The target was a DUF951 domain-containing protein from the Terrabacteria group, and the sequence used may be one domain of it. The site combined strand and loop residues from the body of the protein with a stretch near its C terminus. The binder was a nanobody of 125 residues.

Target sequence: MKVIAYSVGQLVEMKKGHPCGANCWRIVRVGMDIRIKCIKCGRSVLIPRSRFDRRLKRIISEEELQEK

Starting nanobody: QVQLVESGGGVVQPGRSLRLSCAASGSDFIIWIMGWYRQAPGKQRELVASIDLDLGTTNYADSVKGRFTISRDNSKNTMYLQMNSLKPEDTAVYYCYAQAAYIDSSGKVTLYRYWGQGTQVTVSS

A model of the two together, with the target as the first chain:
């Protein structure tokens, strides 16, 4: 099993988008389960870690933020 | 887009305090993190403090931990940095920053980091 280190505050894209039309989530809790919060509507879901690993599309790095 | 307005910088003696403020304004953006970086002459810009606007969690550079406190006004997009026990090595330009998301009509998310113009803090005898 690949070990992925997650941190609170990371932005993630999931393989399946949220019904509000956005697919950007923020990790708000890391433990045995992962809690993510939709950045657009604020909906929060708690996902078992193994399920989160399978559904994760990518972690959005801070280098992807466009400077303004 | 987001605009950041800083205030509170100045010249103070060692051991004194200053409070910096940063007000964020803008439409169609979601701001989830605000914070402060600083840059002294000849040095790289370094993180000083950050705050998560939803969770309230804070993060501090080791060099300021215990002396600086970041906070926010819950009713406003305004962030504060209380700087106590100031030392000459705290002398720098302090930049407010914000991490924000723009979501277009198709649902595509673009992430931005916004910077303030900077405010000078000088700690000198």
């Amino acid at each position: 099993m690949k070990v992925i280190a997650y941190s609170v505050g990371q932005l993630v894209e999931m393989k399946k988008g949220h019904p509000c039309g956005a697919n950007c989530w923020r990790i708000v809790r890391v433990g045995m389960d992962i809690r993510i919060k939709c950045i657009k509507c604020g909906r929060s879901v708690l996902i078992p870690r193994s399920r989160f690993d399978r559904r994760l599309k990518r972690i959005i790095s801070e280098e992807e933020l466009q400077e303004k | 887009q987001v605009q950041l307005v800083e205030s509170g910088g100045g010249v103070v003696q060692p051991g004194r305090s200053l409070r910096l403020s940063c007000a964020a304004s803008g439409s169609d953006f979601i701001i989830w993190i605000m914070g402060w970086y600083r840059q002294a002459p000849g040095k790289q810009r370094e993180l000083v403090a950050s705050i998560d606007l939803d969770l309230g969690t804070t993060n501090y550079a080791d060099s300021v931990k215990g002396r600086f406190t970041i906070s926010r006004d819950n009713s406003k997009n305004t962030m504060y940095l209380q700087m106590n026990s100031l030392k000459p090595e705290d002398t720098a330009v302090y930049y407010c920053y914000a991490q924000a998301a723009y979501i277009d009509s198709s649902g595509k998310v673009t992430l931005y980091r916004y910077w303030g113009q900077g405010t000078q803090v000088t700690v000198s005898s």

Nothing was measured in the laboratory; all structures and outcomes were computed. Numbering runs sequentially along each chain and follows no antibody scheme.

At the start, the binder's CDR1 lay against target Leu11, Arg26, Ile39 and Lys40. CDR2 formed salt bridges with target Arg26 and Lys37 and touched Val28. CDR3 reached target Cys24, Ile39 and Lys40, then ran alongside Leu65 to Lys68. Every edit was made in the binder, and each variant was compared with its parent, the best design up to that point.

## Variant 1: position 107

The CDR3 edit p.Gly107Met left predicted binding unchanged. Glycine had only grazed target Gly21, Ala22 and Asn23, whereas methionine rested against Gly21 and Lys40. A flexible, nonpolar side chain evidently fitted beside these loops, but the added contact brought no clear advantage. The parent was retained.

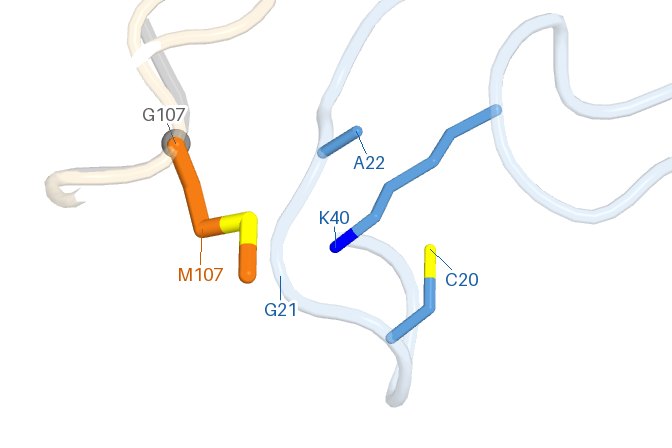
The p.Gly107Met edit near target Gly21, Ala22 and Lys40, with the old side chain in gray, the new one in orange and target residues in blue. Each close-up shows one of several predicted models, with close polar atoms joined by dashes; the text goes by what most predictions agree on, which may be fewer bonds.

## Variant 2: positions 32 and 101

Together, p.Trp32Val in CDR1 and p.Ala101Met in CDR3 gave a predicted loss. In the parent, Trp32 covered target Leu11, Arg26 and Ile39, and Ala101 also touched Ile39. The variant could not be placed reliably on the target, so its contacts were unknown. Removing the broad indole ring or crowding Ile39 with methionine could each have been responsible. Neither edit was kept.

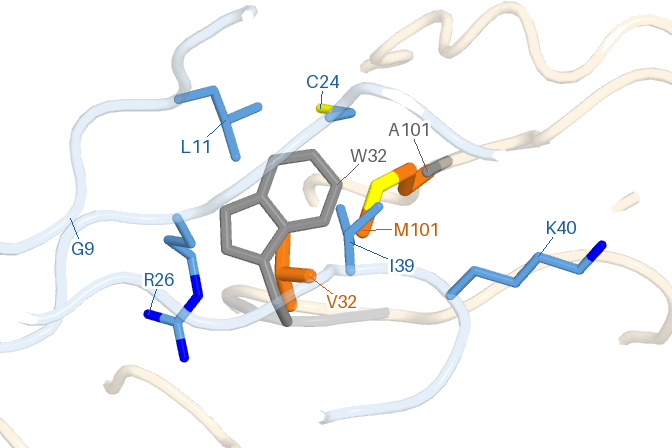
The p.Trp32Val and p.Ala101Met edits, laid onto the parent's pose, near target Leu11, Arg26 and Ile39.

## Variant 3: position 34

With p.Met34Ile in CDR1, predicted binding was improved. Neither residue made a consistent contact with the target. Elsewhere, binder Leu55 gained contact with target Val8, and framework Trp115 formed a backbone hydrogen bond with target Lys68. The effect was presumably indirect, perhaps because the stiffer, branched isoleucine altered how the binding loops were supported. This variant became the parent.

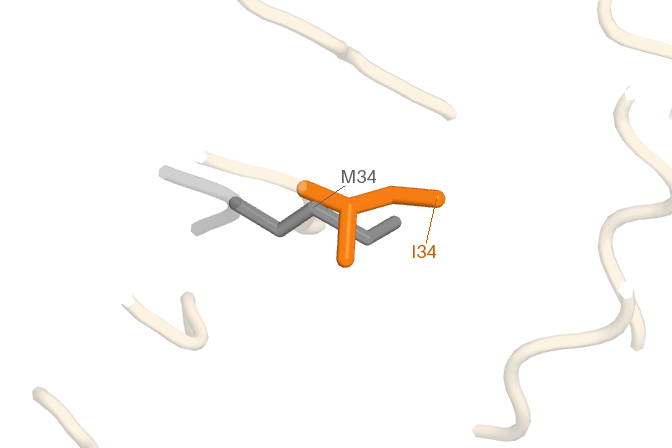
The p.Met34Ile edit, with no target residue close enough to be drawn.

## Variant 4: position 112

The calculation was indifferent to p.Tyr112His in CDR3. Histidine lay against target Gln66 and Lys68, as tyrosine had, suggesting that a smaller aromatic ring could serve here. Binder Ile30 picked up contact with target Lys40, while the backbone bond between binder Trp115 and target Lys68 disappeared. Tyrosine was retained.

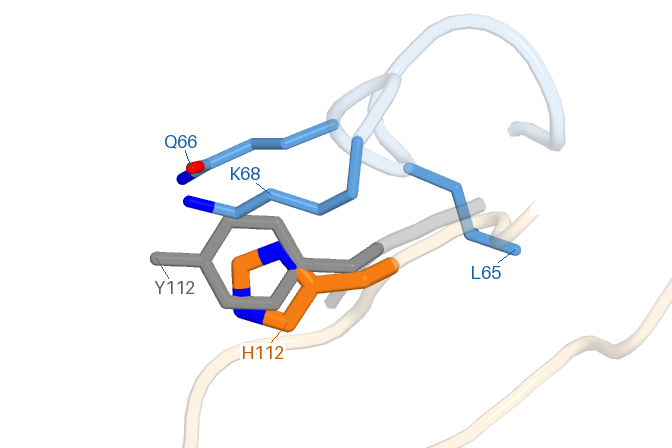
The p.Tyr112His edit beside target Leu65, Gln66 and Lys68.

## Variant 5: position 109

Predicted binding was about the same after p.Val109Ser in CDR3. Valine had sat against target Ala22 and Cys24, while the smaller, polar serine only brushed Cys24. Binder Ala101 also lost contact with target Ile39, and binder Ile30 gained contact with Lys40. The nonpolar packing at position 109 therefore appeared dispensable in this parent. The edit was not adopted.

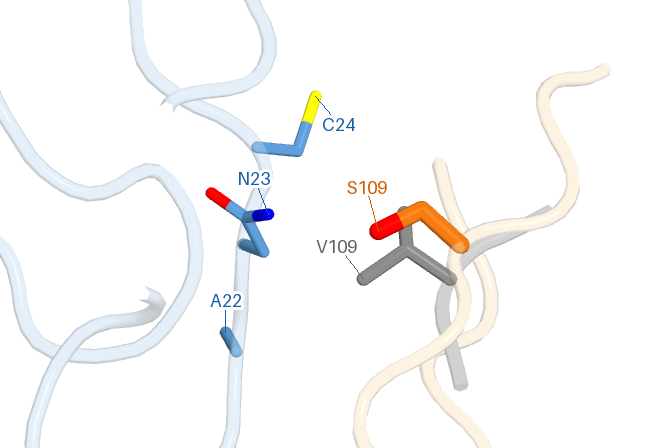
The p.Val109Ser edit near target Ala22, Asn23 and Cys24.

## Variant 6: position 113

The CDR3 edit p.Arg113His produced neither a predicted gain nor a loss. Arginine had formed salt bridges with target Glu62 and Glu67 and a hydrogen bond to the Glu62 backbone. Histidine made none of these, but preserved the packing against Leu65 and Glu67 and the backbone hydrogen bonds with Gln66 and Lys68. Those shared contacts probably mattered more than the charge pairs. Arginine stayed.

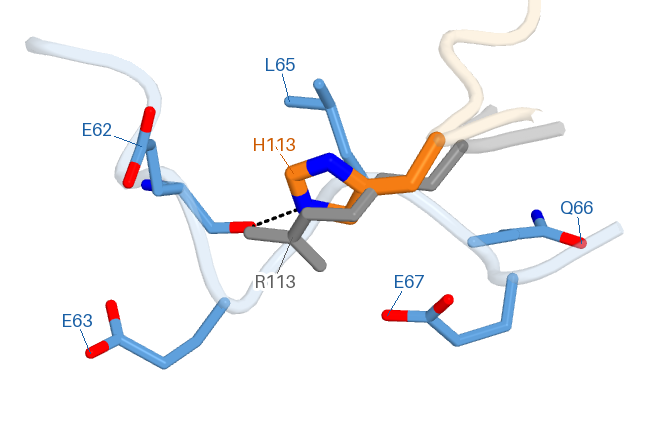
The p.Arg113His edit alongside target Glu62, Leu65, Gln66 and Glu67.

## Variant 7: position 107

A predicted gain followed p.Gly107Asn in CDR3. Where glycine had skimmed target Gly21 and Ala22, asparagine packed against Gly21 and formed a hydrogen bond with Lys40. Methionine had earlier reached both of those residues without benefit, so the hydrogen bond from the short, neutral amide was the likely difference. The edit was carried forward alongside p.Met34Ile.

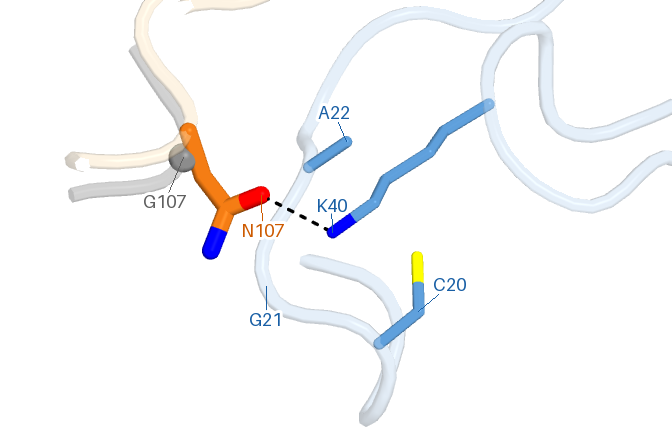
The p.Gly107Asn edit near target Gly21, Ala22 and Lys40.

## Variant 8: positions 29 and 56

The combination of p.Phe29Asp in CDR1 and p.Gly56Asp in CDR2 was favored by the calculation. Neither position held a stable target contact before or after, and the only contact change was that binder Leu111 stopped touching target Cys24. The contacts thus did not explain the result. Added negative charge may have complemented the target's basic patch of Arg26, Lys37 and Lys40 from a distance, but the two edits could not be credited separately. Both entered the parent.

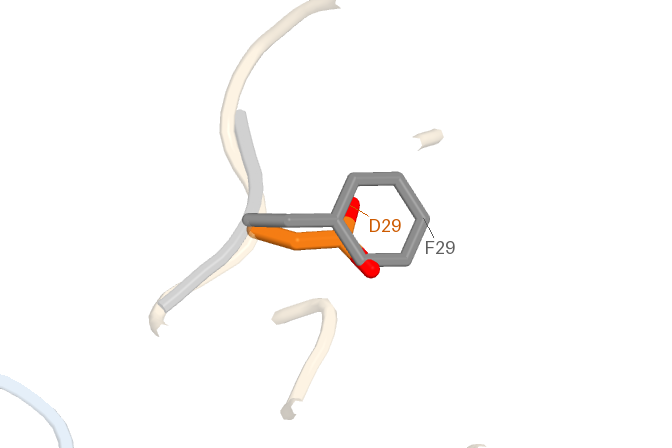
The p.Phe29Asp edit, with no target residue near enough to be drawn.

## Variant 9: position 52

For p.Asp52Ile in CDR2, the outcome was a large predicted loss. Aspartate had formed a salt bridge with target Arg26, and isoleucine offered only nonpolar contact with Arg26 and Val8. Binder Leu111 gained contact with target Leu11, but Ile30 lost target Lys40, Leu55 lost Val8, and Trp115 lost its backbone bond with Lys68. Depriving Arg26 of one of its acidic partners apparently unsettled the wider interface. The edit was discarded.

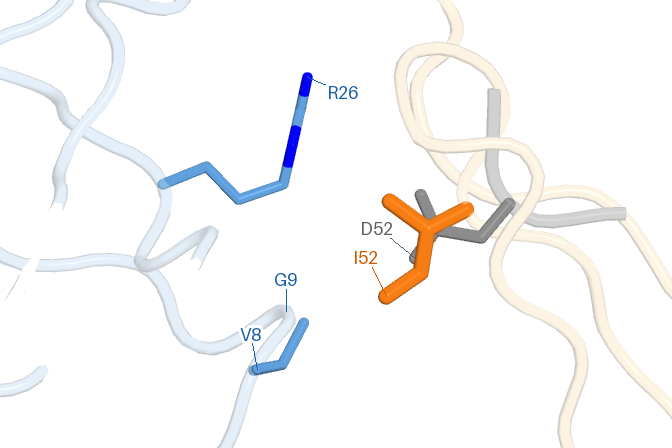
The p.Asp52Ile edit facing target Val8, Gly9 and Arg26.

## Variant 10: position 103

Shortening a CDR3 side chain with p.Ile103Val left predicted binding essentially unchanged. Both residues leaned on target Lys40, whose long aliphatic stem can accommodate a nonpolar neighbor. The extra carbon of isoleucine seemed to add little. The parent was retained.

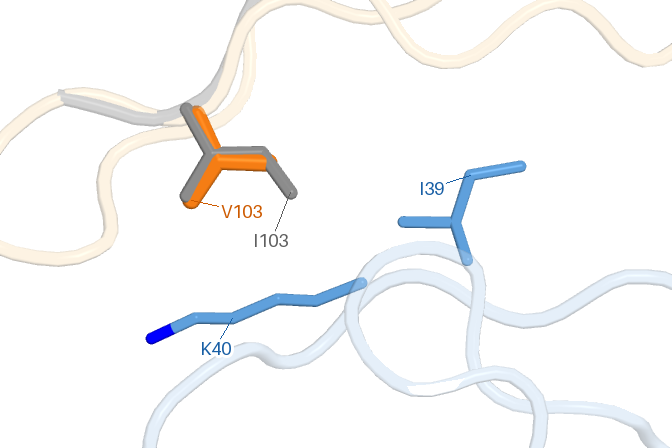
The p.Ile103Val edit next to target Ile39 and Lys40.

## Variant 11: position 107

The reversion p.Asn107Gly reduced predicted binding. The hydrogen bond to target Lys40 vanished, and packing against Gly21 gave way to marginal contact with Gly21 and Ala22. This mirrored variant 7 and indicated that asparagine still contributed after the two aspartates had been added. Asn107 was kept.

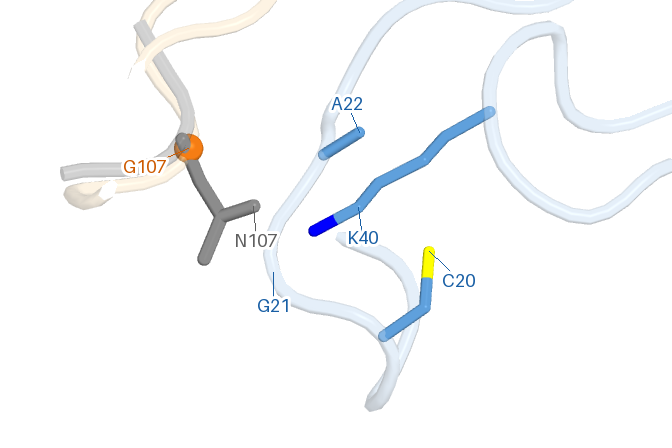
The p.Asn107Gly edit near target Gly21, Ala22 and Lys40.

## Variant 12: position 107

At the same position, p.Asn107Arg was disfavored by the calculation. Arginine still touched target Gly21, but made no hydrogen bond with Lys40 and brought a positive charge into that lysine's neighborhood. Of the four residues examined here, only asparagine formed the bond, which suggested that polar pairing mattered more than filling the space. The parent stood.

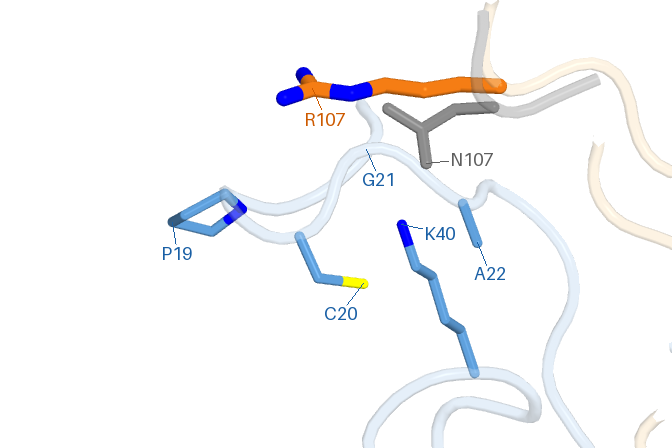
The p.Asn107Arg edit near target Pro19, Gly21 and Lys40.

## Variant 13: position 54

Predicted binding was reduced by p.Asp54Glu in CDR2. Aspartate had formed salt bridges with both target Arg26 and Lys37 and had packed against Lys37. Glutamate kept the bridge to Arg26 and lay against that residue, but no longer engaged Lys37. Since the charge was the same, the additional methylene probably moved the carboxylate out of the position that served both partners. Aspartate was retained.

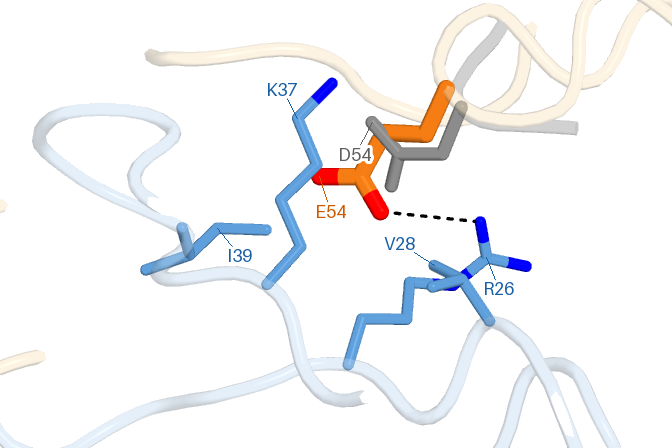
The p.Asp54Glu edit near target Arg26, Val28 and Lys37.

## Variant 14: position 111

The CDR3 edit p.Leu111Val led to a predicted loss. Valine preserved leucine's contact with target Leu65 and its backbone bond with Gln66, and also touched Leu11, so the local contacts did not account for the outcome. Farther away, binder Trp32 and Ala101 both lost target Ile39, while binder Ile103 gained Ile39 and Thr110 gained Gln66. The shorter, branched side chain may have shifted how the loops settled around Ile39. Leucine stayed.

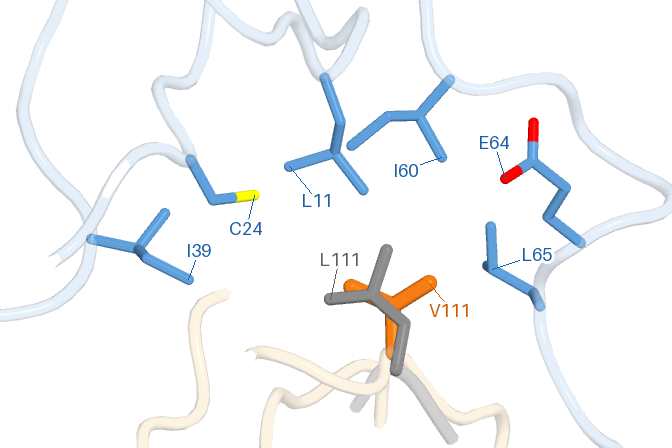
The p.Leu111Val edit among target Leu11, Cys24, Ile39 and Leu65.

## Variant 15: position 112

The calculation disfavored p.Tyr112Asp in CDR3. Aspartate still touched target Lys68, without forming a salt bridge, but lost tyrosine's contact with Gln66. Binder Leu111 gained contact with target Cys24, and the backbone bond from binder Trp115 to Lys68 was lost. Histidine had shed that same bond with no predicted penalty, so the likelier cause was the exchange of a ring spanning Gln66 and Lys68 for a short, charged group. The edit was dropped.

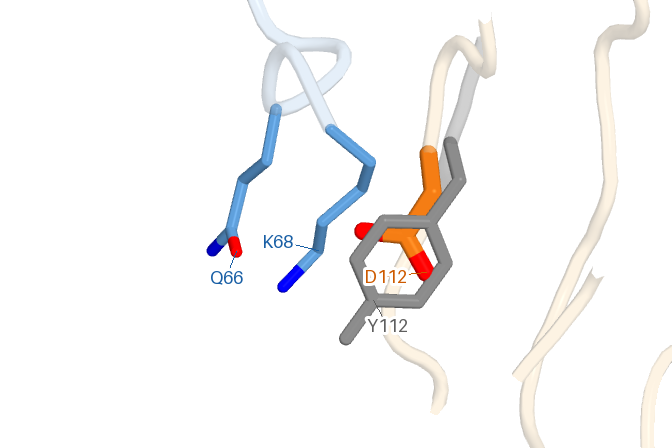
The p.Tyr112Asp edit beside target Gln66 and Lys68.

## Variant 16: position 55

With p.Leu55Ile in CDR2, predicted binding stayed level. Both isomers rested on target Val8 and Val28. This small hydrophobic patch seemed to accept either branching pattern in an aliphatic side chain of that size. The parent was retained.

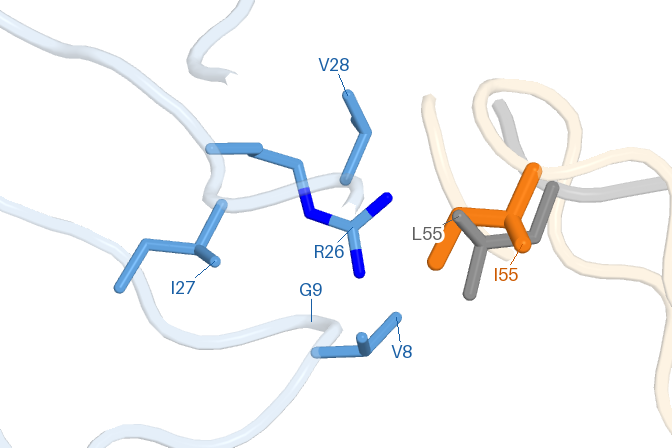
The p.Leu55Ile edit against target Val8 and Val28.

## Variant 17: positions 30 and 32

Introducing p.Ile30Tyr and p.Trp32Tyr into CDR1 reduced predicted binding. Tyr30 contacted target Ile39, whereas Ile30 had contacted Lys40. Tyr32 kept target Leu11 and Arg26 but, unlike the larger tryptophan, did not reach Ile39.

CDR3 contacts changed too. Binder Ala101 lost target Ile39, and Arg113 lost both of its bonds to Glu62. In exchange, binder Ile103 touched Ile39, Thr110 touched Gln66, and Asn107 formed a hydrogen bond with the Gly21 backbone. Altered packing around Ile39 was a plausible cause, although neither edit could be blamed individually. Both were discarded.

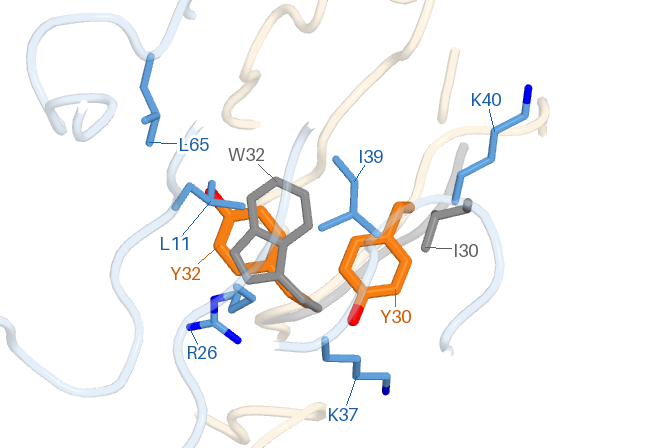
The p.Ile30Tyr and p.Trp32Tyr edits near target Leu11, Arg26, Ile39 and Lys40.

## Variant 18: positions 101 and 109

The CDR3 pair p.Ala101Ser and p.Val109Ala resulted in a predicted loss. Ala101 had packed against target Ile39, which the more polar serine only grazed. Val109 had packed against target Cys24, whereas alanine merely brushed Cys24 and Ile39. Binder Trp32 also lost Ile39. Because serine had been tolerated at position 109 in an earlier parent, the weakened packing on Ile39 was the more likely explanation, but neither edit was tested alone. The parent was retained.

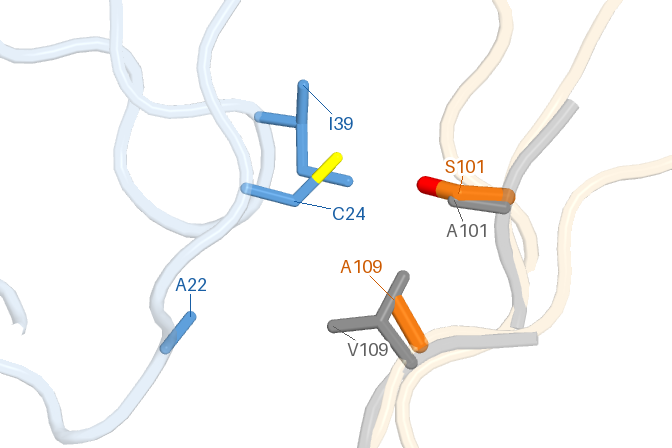
The p.Ala101Ser and p.Val109Ala edits near target Ala22, Cys24 and Ile39.

## Final design and target preferences

The best design was variant 8, which carried p.Phe29Asp, p.Met34Ile, p.Gly56Asp and p.Gly107Asn. It showed a large predicted gain over the start, and its interface was modelled with moderate confidence.

Final nanobody: QVQLVESGGGVVQPGRSLRLSCAASGSDDIIWIIGWYRQAPGKQRELVASIDLDLDTTNYADSVKGRFTISRDNSKNTMYLQMNSLKPEDTAVYYCYAQAAYIDSSNKVTLYRYWGQGTQVTVSS

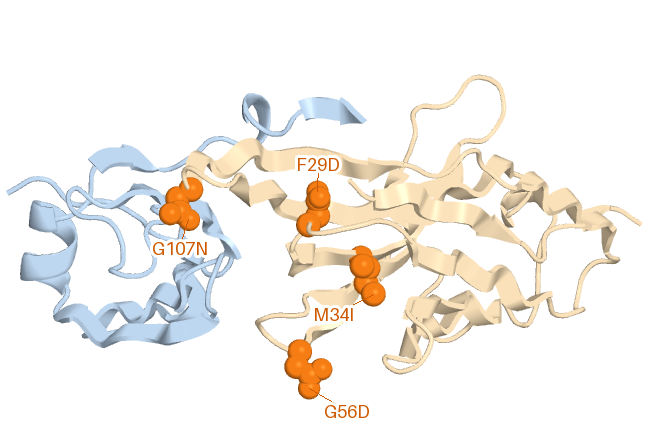
The whole final complex, with the target in pale blue, the binder in pale orange and the side chains that differ from the start as orange spheres.

The predictions favored short acidic side chains against the target's basic patch, with binder Asp52 paired to Arg26 and Asp54 to both Arg26 and Lys37. They also favored a neutral amide at binder position 107, hydrogen bonded to target Lys40. Away from direct contact, Ile34 and the Asp29 and Asp56 pair were preferred, for reasons that remained uncertain.

Around target Leu11 and Ile39, the calculations supported keeping binder Trp32 and the small, nonpolar Ala101, although both were changed only in paired edits. Every variant that lost the contact between Trp32 and Ile39 was disfavored. Along target Leu65 to Lys68, the preferred arrangement had leucine at binder position 111, an aromatic ring at 112 and backbone hydrogen bonds from 111 and 113. There was latitude for Ile55, Val103, Ser109 and His113, each tested singly.

The predictions argued most strongly against replacing the binder's Asp52 with a hydrophobic residue. They also argued against lengthening Asp54, placing glycine or arginine at 107, shortening Leu111, putting aspartate at 112, or loosening the packing around target Ile39.